Interviewer: The target is a methyltransferase domain-containing protein from Corynebacterium.

Target sequence: MPEHSHKGHRGSAPSAQEMEERYRATAQVWSGSPNATLVDYVSDLPAGTALDIGCGEGADAQWLHENGWQVLGIDFAPTAVARTRARGVPAEVATFDEFSHAPFDLVTVHYGSVRATAEEVALLEKLVAPGGTLLYVHHDMESEEIAMPEWLAENLTELTVQTLRRSPRHVASGAGAHHTSDVVLVAKRR

Starting minibinder: MEFEELFEPLKFRAEAMYGVELEEEFIEELKEFTREALEERLSPDDLEASFHGFMFYWMFVKRKR

Predicted structure:
């Protein structure tokens, strides 16, 4: 039987179950694996609470959950949240700049849309608990709008940069996909 | 893997996860991305990374022109 339906959703958007069925039908295309940068930079951290901003389809959040973290995923897209929940991980529809929560021992952002403004930097930093870690990864690209890791490293005010380096990756040479590396920022809150 | 077996899931993800409109220019760009991904025989991990880079480029670099 379908879920306990909320009548307000009839005829507008697919249910979480319908979205999961669509994902299963195309599962062979998608990796389902966590980002290598998450595994590489988090495996040695003591587990605690974690926030995965832009959790997408939930592979990173699932890895964190399976490795002892009390993880919460957030994403603006309801379909992403539904997919993450289907993996057994708590998730909420939210953007980090409108999200209100106690800080986390680990905050992760992969390929996100945090804007390059002091206001959004401050909001992001508030989500990292004292002694906590921010893992912030993006394509090695230029942007005036989006906080790329090198820009963010220069504009943090409450966190101290621990690592800022390129992480090599083979990617397709097609339109917009000519980048051969990501940039990884690891920062800690004092 | 055949073209449609990759193109349709990418199109679904573009709309469902990124909220992009499936306008003609986007569709043509996505077809080209799909052909290149198949030609290079990308692993699922490399495909996801490349697709995210493609979507970021479309949303924040190309569209802003």
């Amino acid at each position: 039987m379908p879920e306990h339906s909320h009548k307000g959703h009839r005829g507008s958007a697919p249910s979480a179950q319908e979205m999961e069925e669509r994902y299963r039908a195309t599962a062979q295309v998608w990796s389902g694996s966590p980002n290598a940068t998450l595994v590489d930079y988090v495996s040695d951290l003591p587990a605690g609470t974690a926030l995965d901003i832009g959790c997408g389809e939930g592979a990173d959040a699932q890895w964190l959950h399976e490795n002892g973290w009390q993880v919460l995923g957030i994403d603006f897209a309801p379909t992403a949240v539904a997919r993450t929940r289907a993996r057994g991980v708590p998730a909420e529809v939210a953007t980090f700049d409108e999200f209100s929560h106690a800080p986390f021992d680990l905050v992760t952002v992969h390929y996100g849309s945090v804007r390059a403004t002091a206001e959004e930097v401050a909001l992001l930093e508030k989500l990292v608990a004292p002694g906590g870690t921010l893992l912030y990864v993006h394509h090695d690209m230029e942007s005036e709008e989006i906080a790329m890791p090198e820009w963010l490293a220069e504009n943090l005010t409450e966190l101290t940069v621990q690592t800022l380096r390129r992480s090599p990756r083979h990617v397709a040479s097609g339109a917009g996909a000519h980048h051969t590396s990501d940039v990884v920022l690891v920062a800690k809150r004092r | 893997m055949e073209f449609e077996e990759l193109f349709e899931p990418l199109k679904f993800r573009a709309e469902a996860m990124y909220g992009v409109e499936l306008e003609e220019e986007f569709i043509e760009e996505l077809k080209e991305f799909t052909r290149e991904a198949l030609e290079e025989r990308l692993s699922p991990d490399d495909l996801e990374a490349s697709f995210h880079g493609f979507m970021f480029y479309w949303m924040f670099v190309k569209r802003k022109r």

Designer: All the structures and outcomes here are computed predictions, and none is confirmed by experiment.

Interviewer: The first candidate makes two mutations in the binder, Pro9Asp and Glu36Lys. How does it fare?

Designer: It ranks lower than the start. Pro9, in helix 1, rests against the target's Thr26, Val29 and Trp30, while Glu36, in helix 2, hydrogen-bonds to the target backbone at Gly174 and Ala175. The mutant cannot be placed reliably, so its contacts are unknown. Either a charge beside nonpolar groups or the loss of a hydrogen-bond acceptor could be responsible. The start remains the template, the design on which mutations are made.

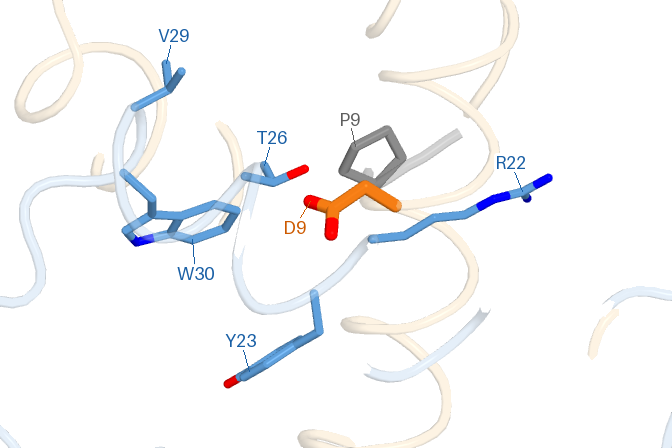
Pro9Asp, with the old side chain gray, the new one orange, and target residues including Thr26, Val29 and Trp30 blue. Each close-up shows one of several predicted models, with close polar atoms joined by dashes; the text follows the consensus of the predictions, so the two can differ.

Interviewer: What about Pro44His with Asp45Arg, early in helix 3?

Designer: Predicted binding is reduced, and neither is kept. Both original residues meet target Ser31, and Asp45 also hydrogen-bonds through its backbone to target Arg169. An arginine might be repelled there, but the mutant has no trustworthy placement to show it.

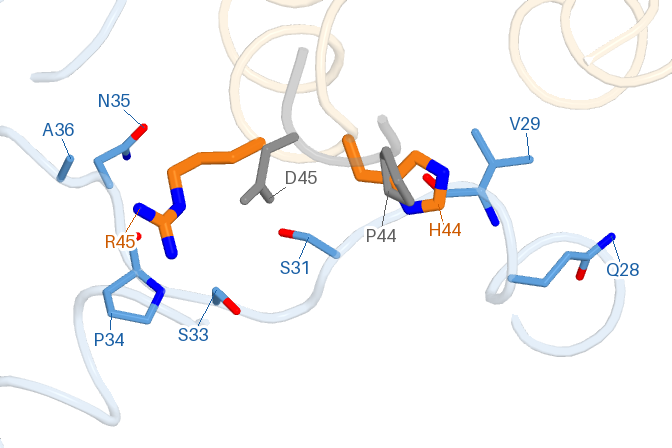
Pro44His and Asp45Arg, with target Ser31, Ser33 and Pro34.

Interviewer: And Ala49Tyr, further along that helix?

Designer: Predicted affinity rises sharply. Alanine touches only target Arg169. Tyrosine keeps that contact, reaches the target's Tyr111, Val171, His179 and Asp182, and hydrogen-bonds to the last two. Its ring adds surface and its hydroxyl finds polar partners, either of which could contribute. This becomes the template.

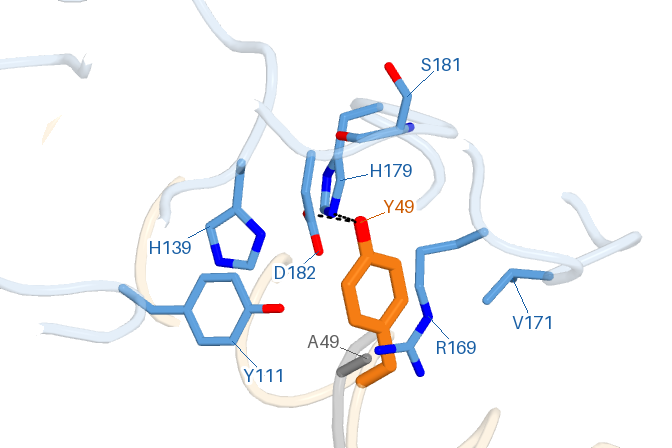
Ala49Tyr among target Tyr111, Arg169, Val171, His179 and Asp182.

Interviewer: What happens next door with Glu48Trp?

Designer: Computed binding goes down steeply, so Glu48 stays. The glutamate lies against target Trp30, and tryptophan adds target Asn35 and Tyr111 to that contact. Elsewhere, binder Glu40 loses a hydrogen bond to the backbone of target Gly174. The bulky ring may disturb how the binder sits, even while touching more of the target.

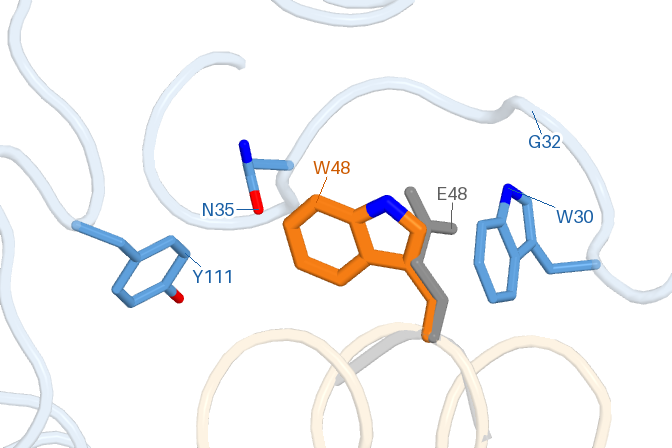
Glu48Trp beside target Trp30, Asn35 and Tyr111.

Interviewer: How does Arg13Tyr do in helix 1?

Designer: Predicted binding is essentially unchanged, and the template keeps arginine. Arg13 forms a salt bridge with target Glu57 and a hydrogen bond with target Tyr23. Tyrosine gives up both but still lies against the target's Tyr23 and Trp30. Contact between aromatic rings may make up for the lost polar interactions.

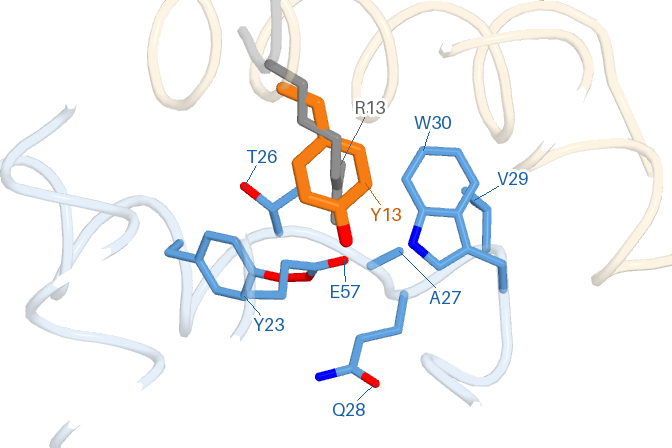
Arg13Tyr with target Tyr23, Trp30 and Glu57.

Interviewer: What does Phe60Val do, late in helix 3?

Designer: That candidate is expected to be a much weaker binder and is dropped. Phenylalanine spans the target's Ser113 and Ile146, whereas valine reaches only Ile146. Both side chains are hydrophobic, so this patch seems to need the ring's length and breadth as well.

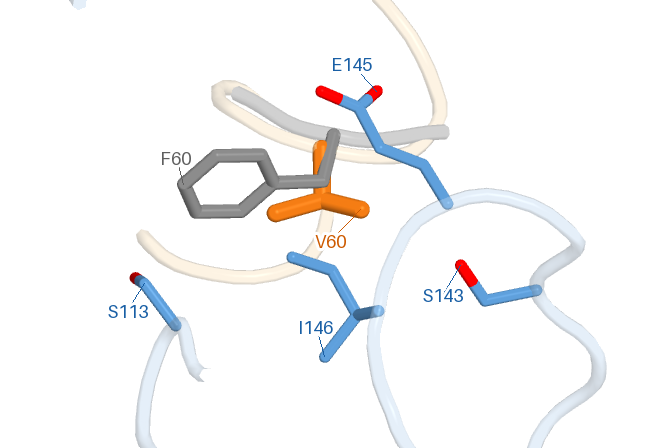
Phe60Val near target Ser113 and Ile146.

Interviewer: Suppose Arg13Phe is combined with Glu48Trp?

Designer: The pair ranks far lower, leaving the template as it is. No dependable binding arrangement emerges. Phenylalanine cannot form the salt bridge to target Glu57, but tyrosine loses that without penalty. Since Glu48Trp is very costly alone, it may well account for this result.

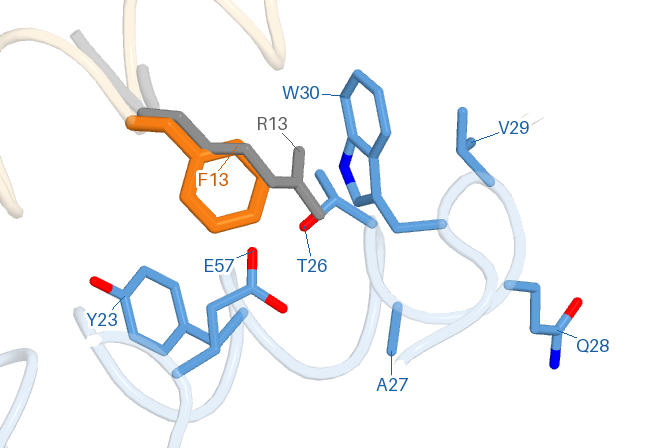
Arg13Phe with target Tyr23, Trp30 and Glu57.

Interviewer: What about Met17Leu in helix 1 with His52Ser in helix 3?

Designer: Predicted binding is improved, and both join the template. Leucine keeps methionine's contacts with the target's Glu57, Thr79 and Ala80, and trades target Gly56 for Tyr23. His52 only grazes target His139, while serine hydrogen-bonds to it, as does the backbone of binder Gly53. A small polar residue may let the helix settle closer, though the less flexible leucine could also be behind the gain.

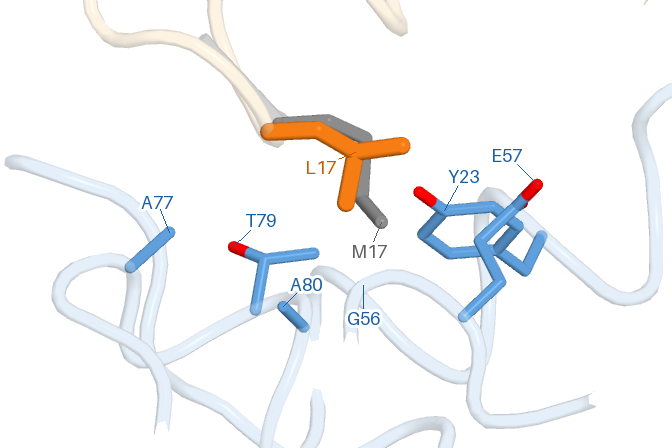
Met17Leu among target Tyr23, Glu57, Thr79 and Ala80.

Interviewer: And Leu42Trp, in the loop before helix 3, with Ser52Met?

Designer: Predicted affinity falls a long way, and both are discarded. Leu42 touches target Ala172, while tryptophan meets target Ser173 instead. Methionine loses serine's hydrogen bond to target His139. The whole binder shifts, and helix 1 gives up contacts with target Val29 and Tyr23. Either larger side chain could be pushing it out of place.

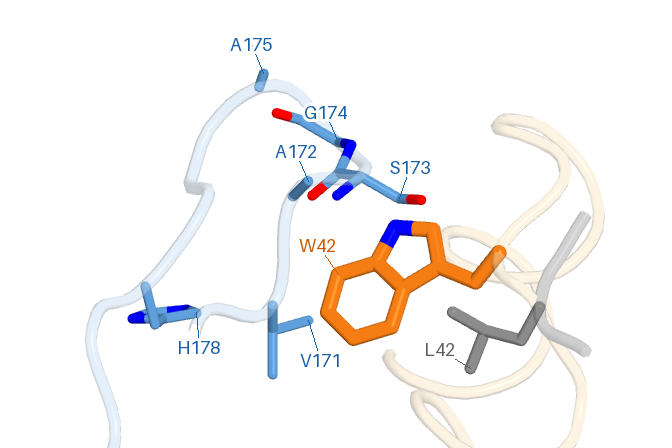
Leu42Trp beside target Ala172, Ser173 and Gly174.

Interviewer: How do Glu36Trp and Phe51Leu compare with the template?

Designer: They rank about level with it and are not adopted. Position 36 moves its contact from target Ala175 to Ala172 and Gly174 in the same loop. In helix 3, leucine touches target Trp30 just as Phe51 does. The pair seems to exchange contacts for others of similar worth.

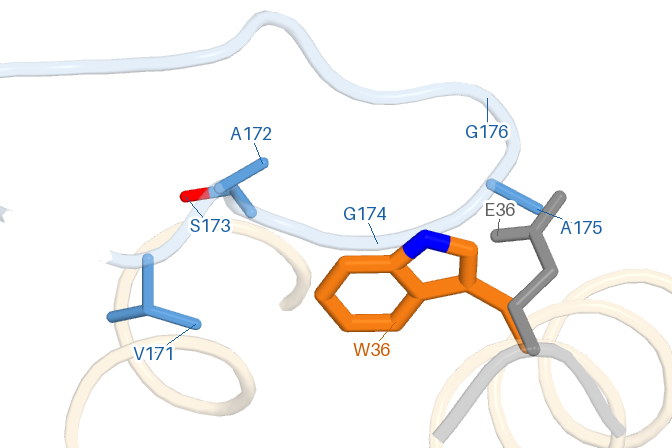
Glu36Trp near target Ala172, Gly174 and Ala175.

Interviewer: What comes of Tyr49Ser?

Designer: Computed binding holds roughly steady, and Tyr49 stays. Serine gives up the ring's broad contacts and the hydrogen bond to target Asp182, but forms its own with target Arg169. Given tyrosine's large advantage over alanine, a hydroxyl with a partner may matter more here than bulk. That is tentative, because the template has changed between the two comparisons.

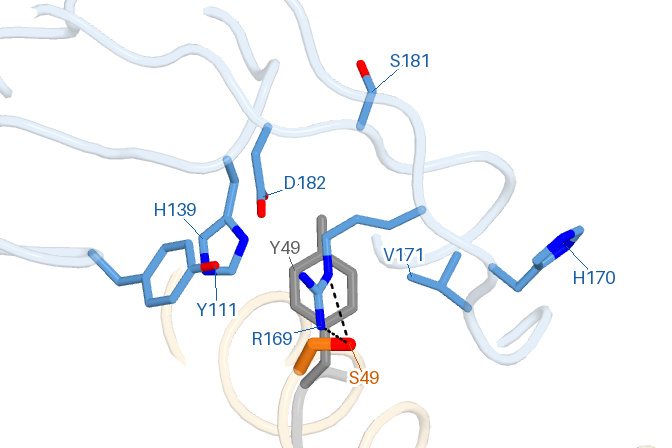
Tyr49Ser with target Tyr111, Arg169 and Asp182.

Interviewer: What about Phe12Trp in helix 1 and Ala37Phe in helix 2?

Designer: This candidate ranks lower and is set aside. Phe12 nestles against the target's Arg22 and Tyr23, but tryptophan lies against target Thr79 and Arg83 instead. Position 37 has no lasting target contact in either form. The relocated ring is a plausible cause, though an effect of Phe37 on the binder's own fold cannot be excluded.

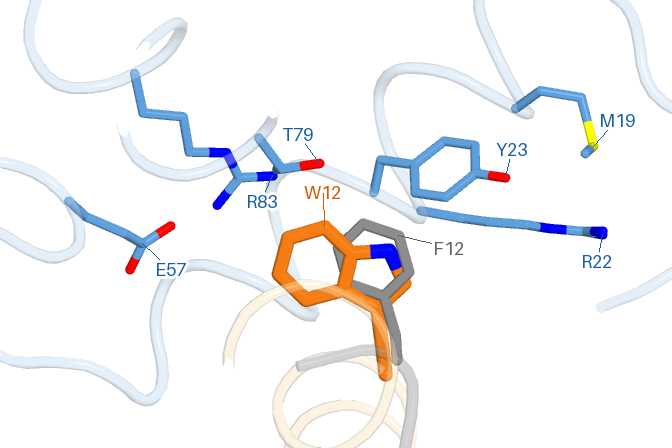
Phe12Trp with target Arg22, Tyr23, Thr79 and Arg83.

Interviewer: And Phe33Ser in helix 2 with Leu47Ile in helix 3?

Designer: Predicted binding is greatly reduced, so neither carries forward. Leu47 sits against the target's Val29 and Trp30, whereas isoleucine, which branches nearer the backbone, only brushes Trp30. Position 33 hardly reaches the target before or after. The cost could come from looser contact around Trp30, or from removing a ring that may support the binder's fold.

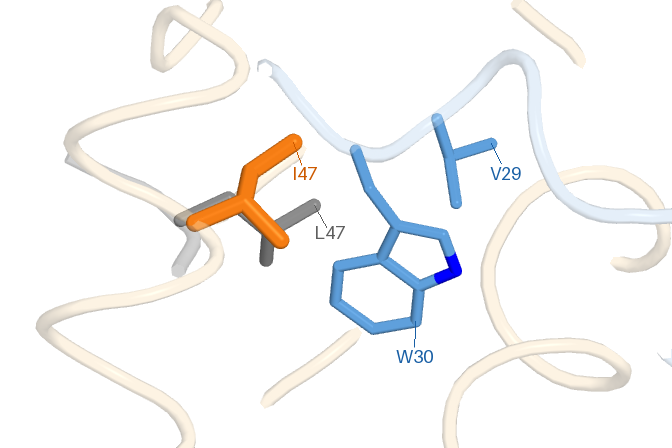
Leu47Ile beside target Val29 and Trp30.

Interviewer: How does Val61Ile fare, near the end of helix 3?

Designer: Predicted affinity stays about the same, and valine is retained. It skims the target's Met141 and Glu142, and the longer isoleucine makes fuller contact with Met141. That extra nonpolar contact apparently adds little.

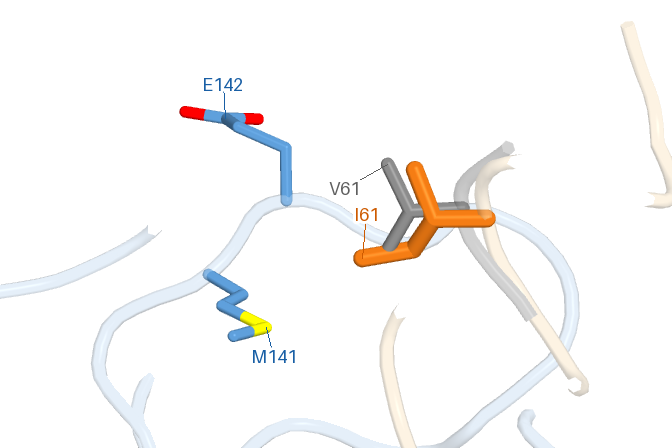
Val61Ile near target Met141 and Glu142.

Interviewer: What happens with Pro9Ala and Leu10Val in helix 1?

Designer: Computed binding goes up, and both enter the template. Their own contacts do not explain it: position 9 still meets target Thr26 and Val29, and position 10 still meets target Trp30. Elsewhere, binder Glu15 gains a salt bridge to target Arg22, while binder Leu6 and Leu47 lose touch with Val29. Alanine suits a helix better than proline, which may help, but neither mutation is assessed alone.

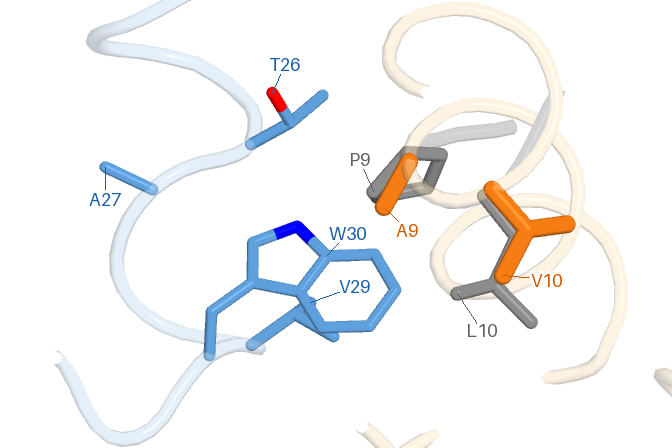
Pro9Ala and Leu10Val with target Thr26, Val29 and Trp30.

Interviewer: And Arg13Tyr on this template?

Designer: The ranking again hardly moves, so Arg13 remains. Tyrosine loses the salt bridge to target Glu57, keeps target Trp30, and adds the target's Tyr23, Thr26 and Val29. Meanwhile binder Ala9 and Val10 lose contact with Thr26 and Trp30, respectively. The gains and losses appear to cancel.

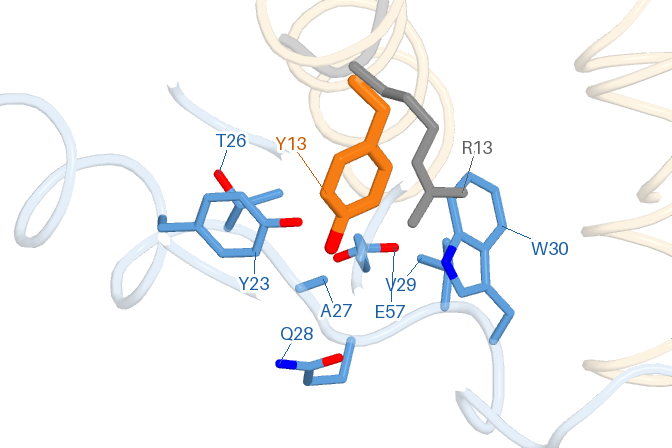
Arg13Tyr among target Tyr23, Thr26, Val29, Trp30 and Glu57.

Interviewer: Which design ranks highest overall?

Designer: The one carrying Pro9Ala, Leu10Val, Met17Leu, Ala49Tyr and His52Ser. It is expected to be a much stronger binder than the start, and its interface is predicted with confidence.

Its sequence: MEFEELFEAVKFRAEALYGVELEEEFIEELKEFTREALEERLSPDDLEYSFSGFMFYWMFVKRKR

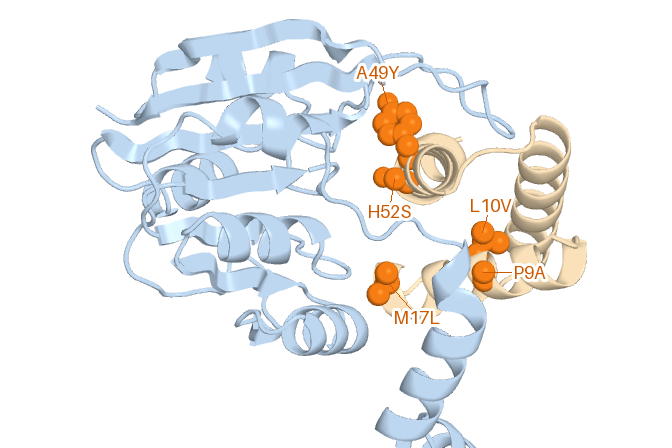
The whole final complex, with the target pale blue, the binder pale orange, and side chains that differ from the start as orange spheres.

Interviewer: So what does this target want from a binder?

Designer: The predictions favor an interface carried by helices 1 and 3. On helix 3, they favor a hydrogen-bonding side chain at 49, either tyrosine reaching target His179 and Asp182 or serine meeting target Arg169. Position 60 does much better with phenylalanine than valine against target Ser113 and Ile146. Paired mutations suggest a small polar residue at 52, facing target His139, and leucine at 47, beside target Trp30.

On helix 1, they favor alanine and valine at 9 and 10, phenylalanine at 12 against target Arg22 and Tyr23, and leucine at 17 against target Thr79 and Ala80, though all of that rests on paired mutations too. Position 13 accepts arginine or tyrosine.

The clearest things to avoid are tryptophan at 48 and valine at 60. Less certainly, the predictions disfavor added bulk at 12 and 37 or at 42 and 52, Phe33Ser with Leu47Ile, and the pairs that alter charge at 9, 36 and 45. Overall, they reward side chains sized to their patch and polar groups with a partner more consistently than extra contact alone.